Designing a minibinder for an Artemisia annua protein

A protein surface that mixes aromatic rings, small hydrophobic residues and positive charges poses a chemical problem: a binder must cover the oily parts while leaving each charge either a partner or access to water. Here that surface is a mostly helical site on the reverse transcriptase domain, reverse transcriptase zinc-binding domain protein of Artemisia annua. All structures and binding effects described here come from computed predictions, not measurements.

Target sequence: MRCSLCNSCLDSHTHLFFNCNYAERIWSALKRKIFATDLPLNWEDLVNAMATRFKNRNIRSVVSKIVFGAGVYYIWQERKKRHFTSEKRPAEDLLETILESVKTRLMSIRVINSPHVNNVAKEWDIKFHNVHSSKTMLNTVQ

Starting binder sequence: DPSFFPALDIAFEAFRKFLFSDDDDDDVVEIVLRFLSGIAKSSDESSVKKAISEFKSAMKKLLQ

The predicted pose of the binder on its target:
Amino acid sequence: MRCSLCNSCLDSHTHLFFNCNYAERIWSALKRKIFATDLPLNWEDLVNAMATRFKNRNIRSVVSKIVFGAGVYYIWQERKKRHFTSEKRPAEDLLETILESVKTRLMSIRVINSPHVNNVAKEWDIKFHNVHSSKTMLNTVQ
Amino acid sequence: DPSFFPALDIAFEAFRKFLFSDDDDDDVVEIVLRFLSGIAKSSDESSVKKAISEFKSAMKKLLQ
């Protein structure tokens, strides 16, 4: 079965998310938004990095997890839609949808103000739900 | 493999429910990431079936 996104390769588990030109355009843009230069470029290493970061509550790790999850989810939904309908969304339109979904999720998390949090707020053009440093909660991000 | 796409669909809907709806259940995220890691490492049909089986088992246990 050919990949429904790029129509140039046989579909496979390794092609689904990275070795597809359509998906690579989306991941290239998302990588620029997450401030994490240590994220691997290949699928296997990226998934492993995400699997080890979910216990870390710093803002870089949380943003990376949210962006990764949104990217994976929306690319998968586009693949399914193209199998069952004639509707096709250009990579740029899908990217805009992903970015908006991430912004919405980021505005819902609770953070302690920090230089890293401020950089994320500027990059995404958002305001976080800030909590005072004297108030510690299990789901607070720094 | 015809069972692969349905397993991905289940995984990503569960992932969306827990990641994007303010439900901070890291167990769901961990189960989905472990599944994707197993798929990414797979080199044959047997390895893919094992990853699917482990994912389904973990999700069933979570829903108890």

The 64-residue binder meets the site with two helices and the loop between them. Its first helix runs past target W76, Y73 and G69, its loop lies by target R105, and its second helix crosses target K65, F68 and W43. Every edit is in the binder, and each trial is compared with the parent sequence, meaning the best design so far.

The thing to know about trial 1, L8E with E13D, is that it weakens the predicted interaction. Binder L8 rests against target W76, whereas E13 only grazes target Y73 and Q77. The variant cannot be placed reliably, so its contacts are unknown, but a carboxylate is plausibly a poor substitute for leucine against an aromatic ring.

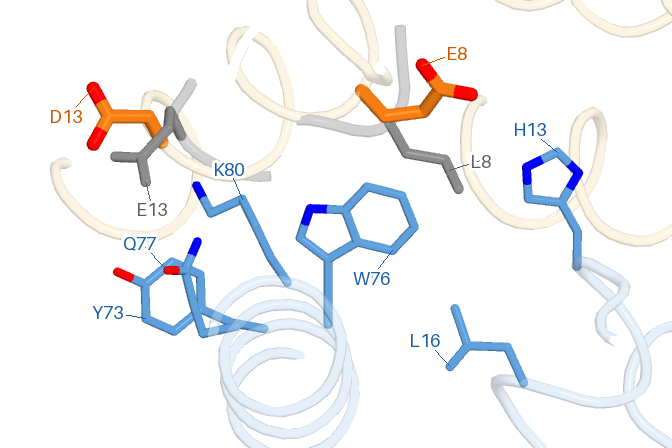
L8E and E13D near target Y73, W76 and Q77, with old side chains gray, new ones orange and target residues blue. These views use one predicted model apiece and draw its polar contacts as dashes; a bond that most other predictions lack is treated as absent in the text.

In trial 2, F4H, L19Q and F20E greatly reduce predicted binding. In the parent sequence, these first-helix positions cover target H13 and L16, G69, and A70, respectively, and L19 also makes a backbone hydrogen bond to target R105. No dependable pose emerges. Making all three polar probably removes hydrophobic burial, though their shares of the loss cannot be separated.

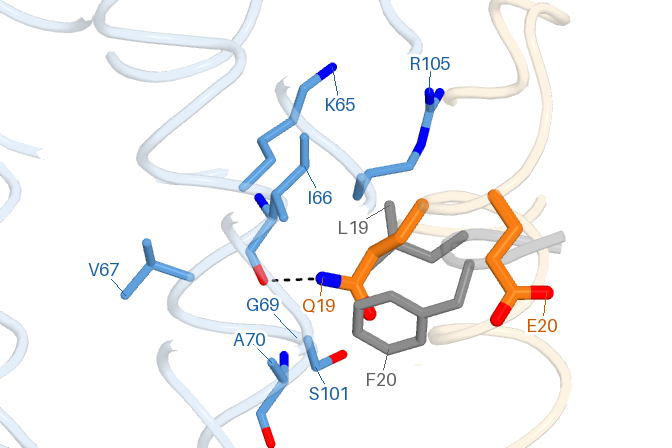
L19Q and F20E near target G69, A70 and R105.

Modelled binding after trial 3, F15W, L19P and F20M, deteriorates sharply. The original residues lie over target G69 and A70, whose small size lets a helix approach closely. The new arrangement is uncertain: proline may distort the helix, and tryptophan may be too bulky.

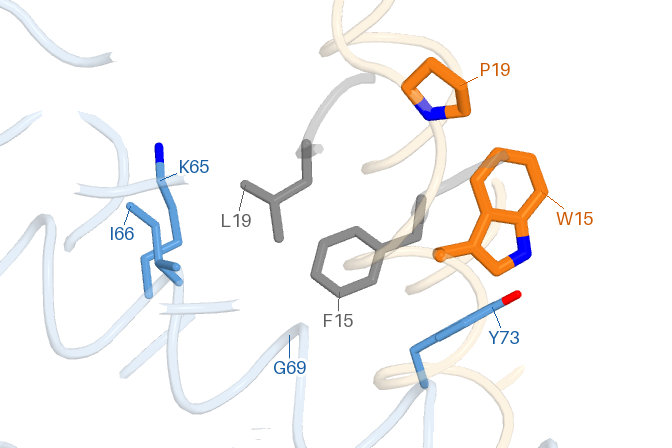
F15W and L19P, laid onto the earlier design's pose, near target I66, G69 and Y73.

Trial 4 combines F4K, L36Y and I39N, and greatly weakens the computed interaction. Binder F4 and I39 both touch target H13, while L36, on the second helix, meets target W43 and V47. The variant has no trustworthy pose, but added charge, bulk and polarity could each disturb this packing.

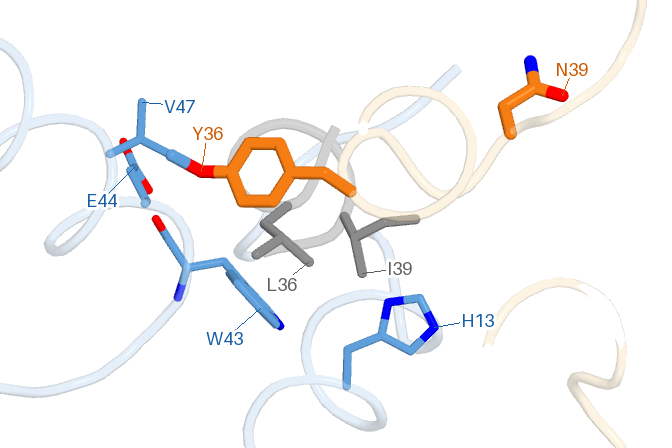
L36Y and I39N near target H13, W43 and V47.

In trial 5, F4R, D24N and S42Y reduce predicted binding. Binder F4 lies against target H13 and L16. In the binder's loops, D24 forms a salt bridge with target R105, and S42 a backbone hydrogen bond with target H13. The new contacts are unresolved, although neutral asparagine cannot preserve a salt bridge.

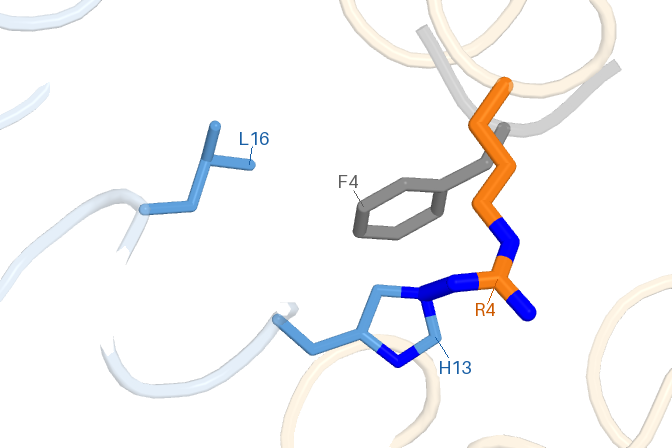
F4R beside target H13 and L16.

Expected binding after trial 6, F20L, V29A and K41Y, deteriorates. Binder F20 sits on target A70, while V29 brushes target K65 and K41 brushes target E44 and N48. Smaller hydrophobic residues may cover less surface, but without a reliable new pose the contacts explain little.

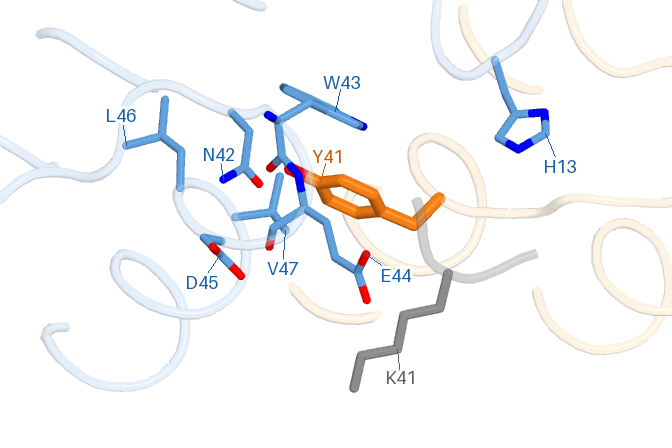
K41Y, laid onto the earlier design's pose, near target W43, E44 and V47.

Trial 7, E13D with R16L, weakens the predicted interaction. Binder E13 is peripheral, but R16 both leans on and hydrogen-bonds to target Y73. Leucine's side chain cannot make that bond, a possible cost, though the variant's placement is uncertain.

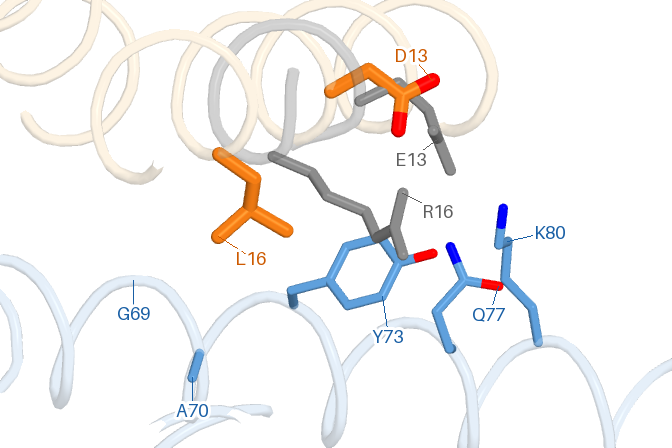
R16L and E13D near target Y73 and Q77.

In trial 8, F5L, L19P and I39L reduce modelled binding. The original side chains touch target W76, G69 and H13, respectively, and their replacements cannot be located confidently. Proline is again a suspect, since it lacks the backbone NH used in helical hydrogen bonding.

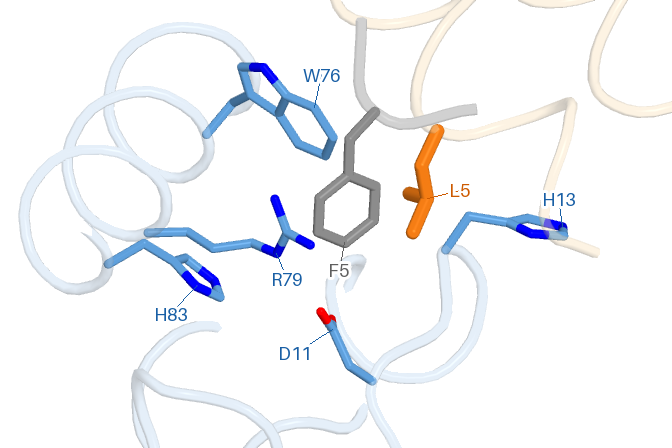
F5L near target W76 and R79.

Predicted binding after trial 9, F12I, L19V and I39Q, deteriorates greatly. Binder F12 nestles among target F17, V72 and W76, with L19 over target G69 and I39 against target H13. No clear pose results. Isoleucine and valine branch close to the backbone, so they may reach less far and suit the helix less well.

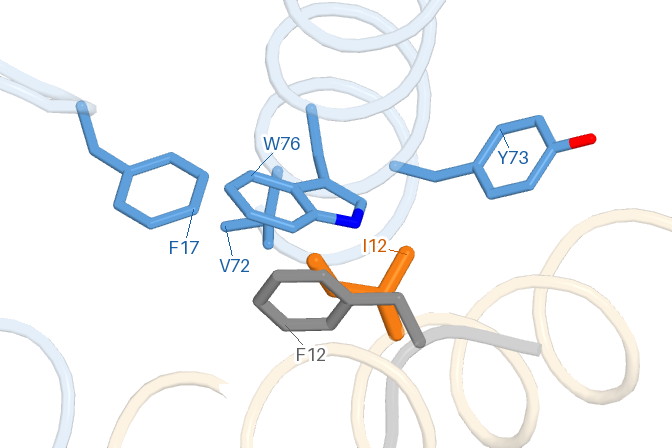
F12I among target F17, V72, Y73 and W76.

The thing to know about trial 10, D26M with E30D, is that it greatly strengthens the predicted interaction. Binder D26, early in the second helix, originally forms a salt bridge with target K65. Now M26 packs against that lysine, and D30, a turn along and previously without a steady contact, takes over the bridge. Lysine has a hydrocarbon stem and a charged tip, and the pair appears to satisfy both.

Elsewhere, binder F18 and D23 gain contacts with target R105, and D24 gains a salt bridge with target R110. Binder D9 loses its packing against target K80, and binder L19 and I39 lose backbone hydrogen bonds to the target. Both edits enter the parent sequence.

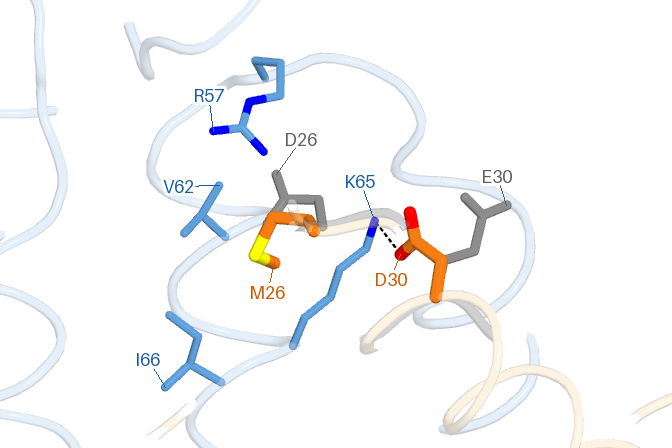
D26M and E30D near target V62, K65 and I66, with the old binder laid onto the new pose.

In trial 11, L8A, L19Y and F20Y sharply reduce computed binding. Binder L8 now contacts target F17 and W76, L19 meets target A70 and Y73, and F20 skims target Y74. The variant's pose is unresolved. Alanine may leave a gap, while the tyrosines may crowd their surroundings.

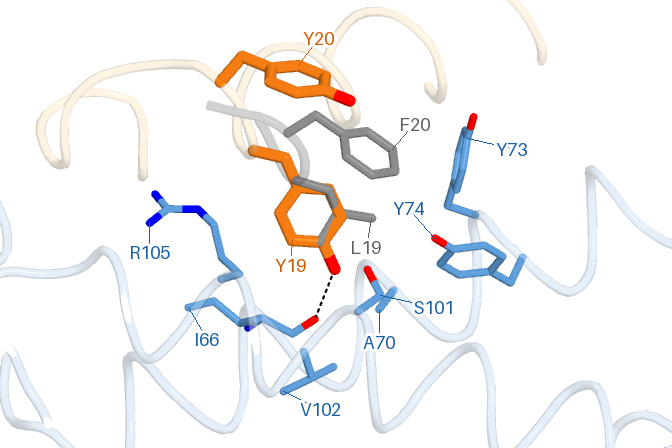
L19Y and F20Y near target A70, Y73 and Y74.

Predicted binding after trial 12, F5D with F15M, remains comparable. Binder position 5 gives up packing against target L16 and W76, while M15 still covers target G69. Neither ring seems essential, although opposing effects could cancel. The parent sequence stays unchanged.

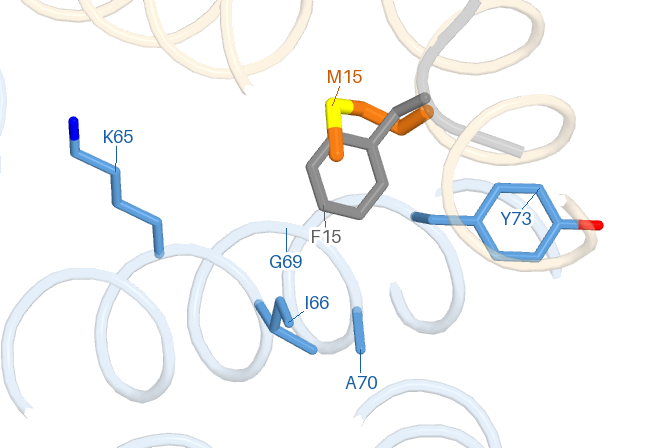
F15M near target G69, A70 and Y73.

Trial 13 combines F4Y, L8M and R34Q, and strengthens the modelled interaction. Binder Y4 keeps its packing against target H13 and adds a hydrogen bond to it, though it leaves target L16. M8 retains contact with target F17 and W76. Q34 hydrogen-bonds to the backbone of target A51, where arginine had no steady partner. Binder M26 also reaches target I66, while A40 leaves target W43. The new hydrogen bonds may explain the gain, but no edit is isolated. All three carry forward.

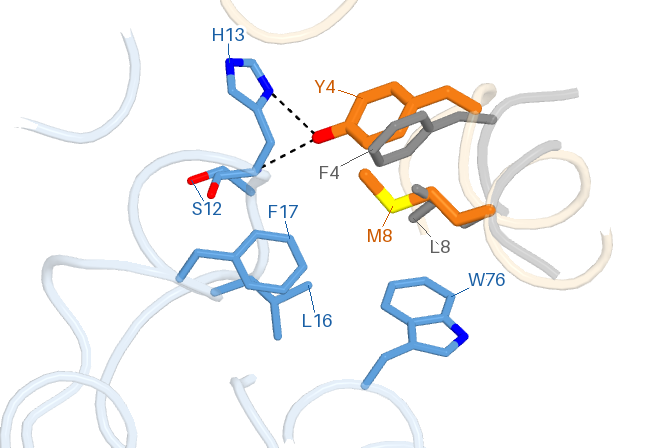
F4Y and L8M near target H13, F17 and W76.

In trial 14, F15Y, R16K and F18M reduce predicted binding. Binder position 15 keeps target G69 but exchanges target A70 and Y73 for V72. K16 still touches target Y73. M18 keeps the backbone hydrogen bond to target R105 but shifts its packing from that arginine to target G69, and binder M26 loses target V62. The rearranged surface perhaps fits less closely.

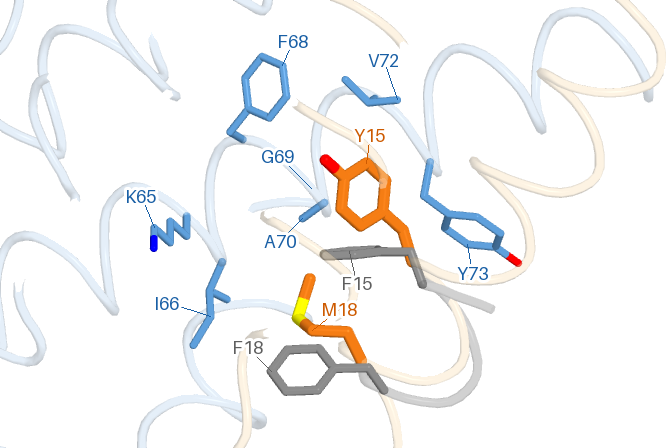
F15Y and F18M near target I66, G69, V72 and Y73.

Computed binding after trial 15, F15H with D24N, deteriorates greatly. Binder H15 holds target G69 but loses target A70 and Y73. N24 trades packing and a salt bridge with target R110 for hydrogen bonds to target R105 and the backbone of target N139. Binder M26 loses target V62 and I66, although A40 regains target W43. The new contacts apparently cannot repay the lost charge pairing and hydrophobic cover.

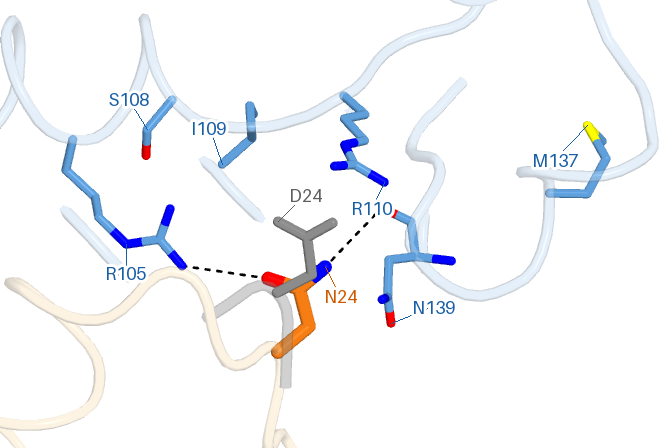
D24N near target R105, R110 and N139.

The thing to know about trial 16, D22E, D24T and M26G, is that it greatly weakens the expected interaction. Binder position 22 stays marginal, T24 loses the bridge to target R110, and G26 has no side chain to replace methionine across target V62, K65 and I66. These losses probably outweigh new contacts from binder F18 to target K65 and from binder L19 to target R105.

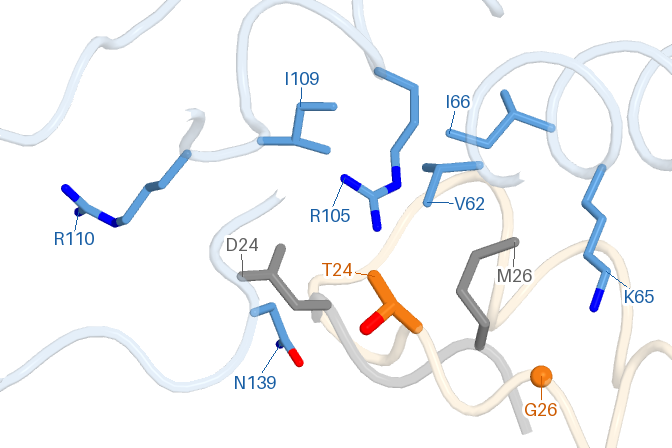
D24T and M26G near target V62, K65, I66 and R110.

In trial 17, F15Y, L33F and I39Q sharply reduce predicted binding. Binder L33 fits among target M50, A51, K65 and F68, where a rigid ring may be too large. The other edits add polar groups over target G69 and H13. With no reliable new pose, the cause remains open.

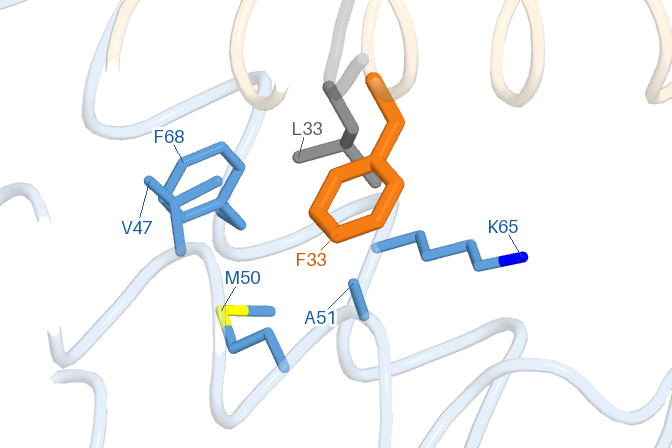
L33F among target M50, A51, K65 and F68.

Modelled binding after trial 18, P2G, R16K and D24S, deteriorates greatly. Binder position 2 has no steady contact either way, and K16 stays against target Y73. S24 loses both packing and the salt bridge with target R110. Nearby, binder D23 loses its backbone hydrogen bond to target R105, and M26 leaves target I66. This suggests that D24 helps anchor the loop.

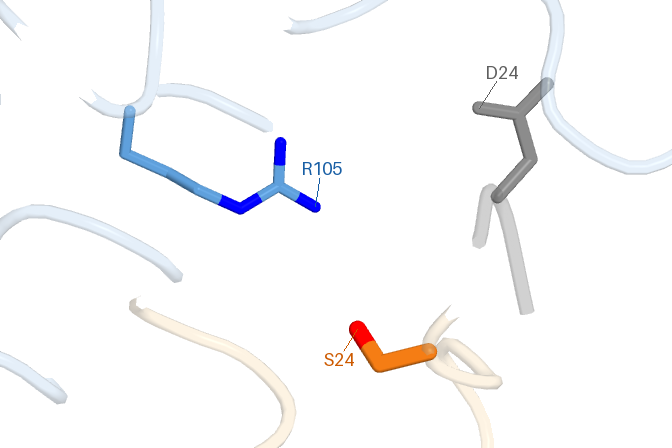
D24S near target R105, with the old binder laid onto the new pose.

Trial 19 combines F5E, F12M and D23K, and strengthens the predicted interaction. Binder E5 still lies against target W76 and turns a packing contact with target R79 into a salt bridge. Glutamate's extra methylene may provide reach that aspartate lacks in trial 12. M12 keeps target V72, Y73 and W76 but loses target F17, and K23 preserves the backbone hydrogen bond to target R105 despite reversing charge. The new bridge is a plausible contributor, though untested alone. All three edits are kept.

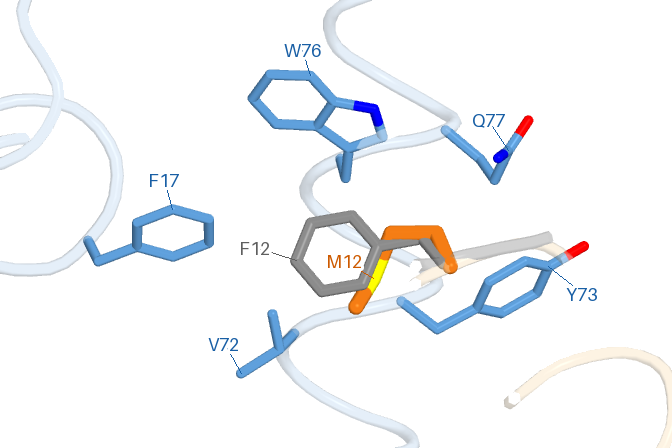
F12M among target F17, V72, Y73 and W76.

The best design overall carries F4Y, F5E, L8M, F12M, D23K, D26M, E30D and R34Q. It has a confidently modelled interface and is predicted to bind far better than the start.

Final binder sequence: DPSYEPAMDIAMEAFRKFLFSDKDDMDVVDIVLQFLSGIAKSSDESSVKKAISEFKSAMKKLLQ

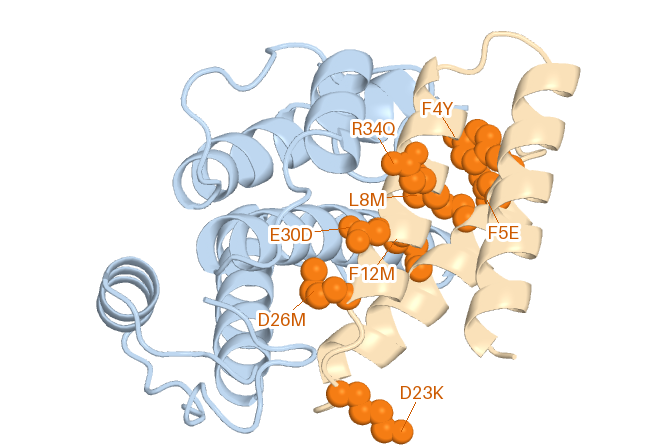
The whole final complex, with the target pale blue, the binder pale orange and side chains that differ from the start as orange spheres.

Against this target, the predictions favor a hydrophobic face on the first helix. Binder M8 and M12 cover the patch around target W76, while binder F15, F18 and L19 cover the stretch from target I66 to Y74. Methionine also appears tolerated at position 15. On the second helix, binder M26 covers target V62 and I66, and L33 fits beside target M50 and F68.

Around that core, the predictions favor acids within reach of the target's positive charges: binder E5 with target R79, D9 with target K80, D24 with target R110, and D30 with target K65. They also favor tyrosine at binder position 4 beside target H13, glutamine at 34 beside the backbone of target A51, and a loop that makes backbone hydrogen bonds with target R105.

Because edits come in groups, the cautions are inferences. The predictions favor avoiding a charged or tiny residue at binder position 8, polar or larger rings at 15, proline or other departures from leucine at 19, a neutral residue at 24, glycine at 26, extra bulk at 33 and polar amides at 39.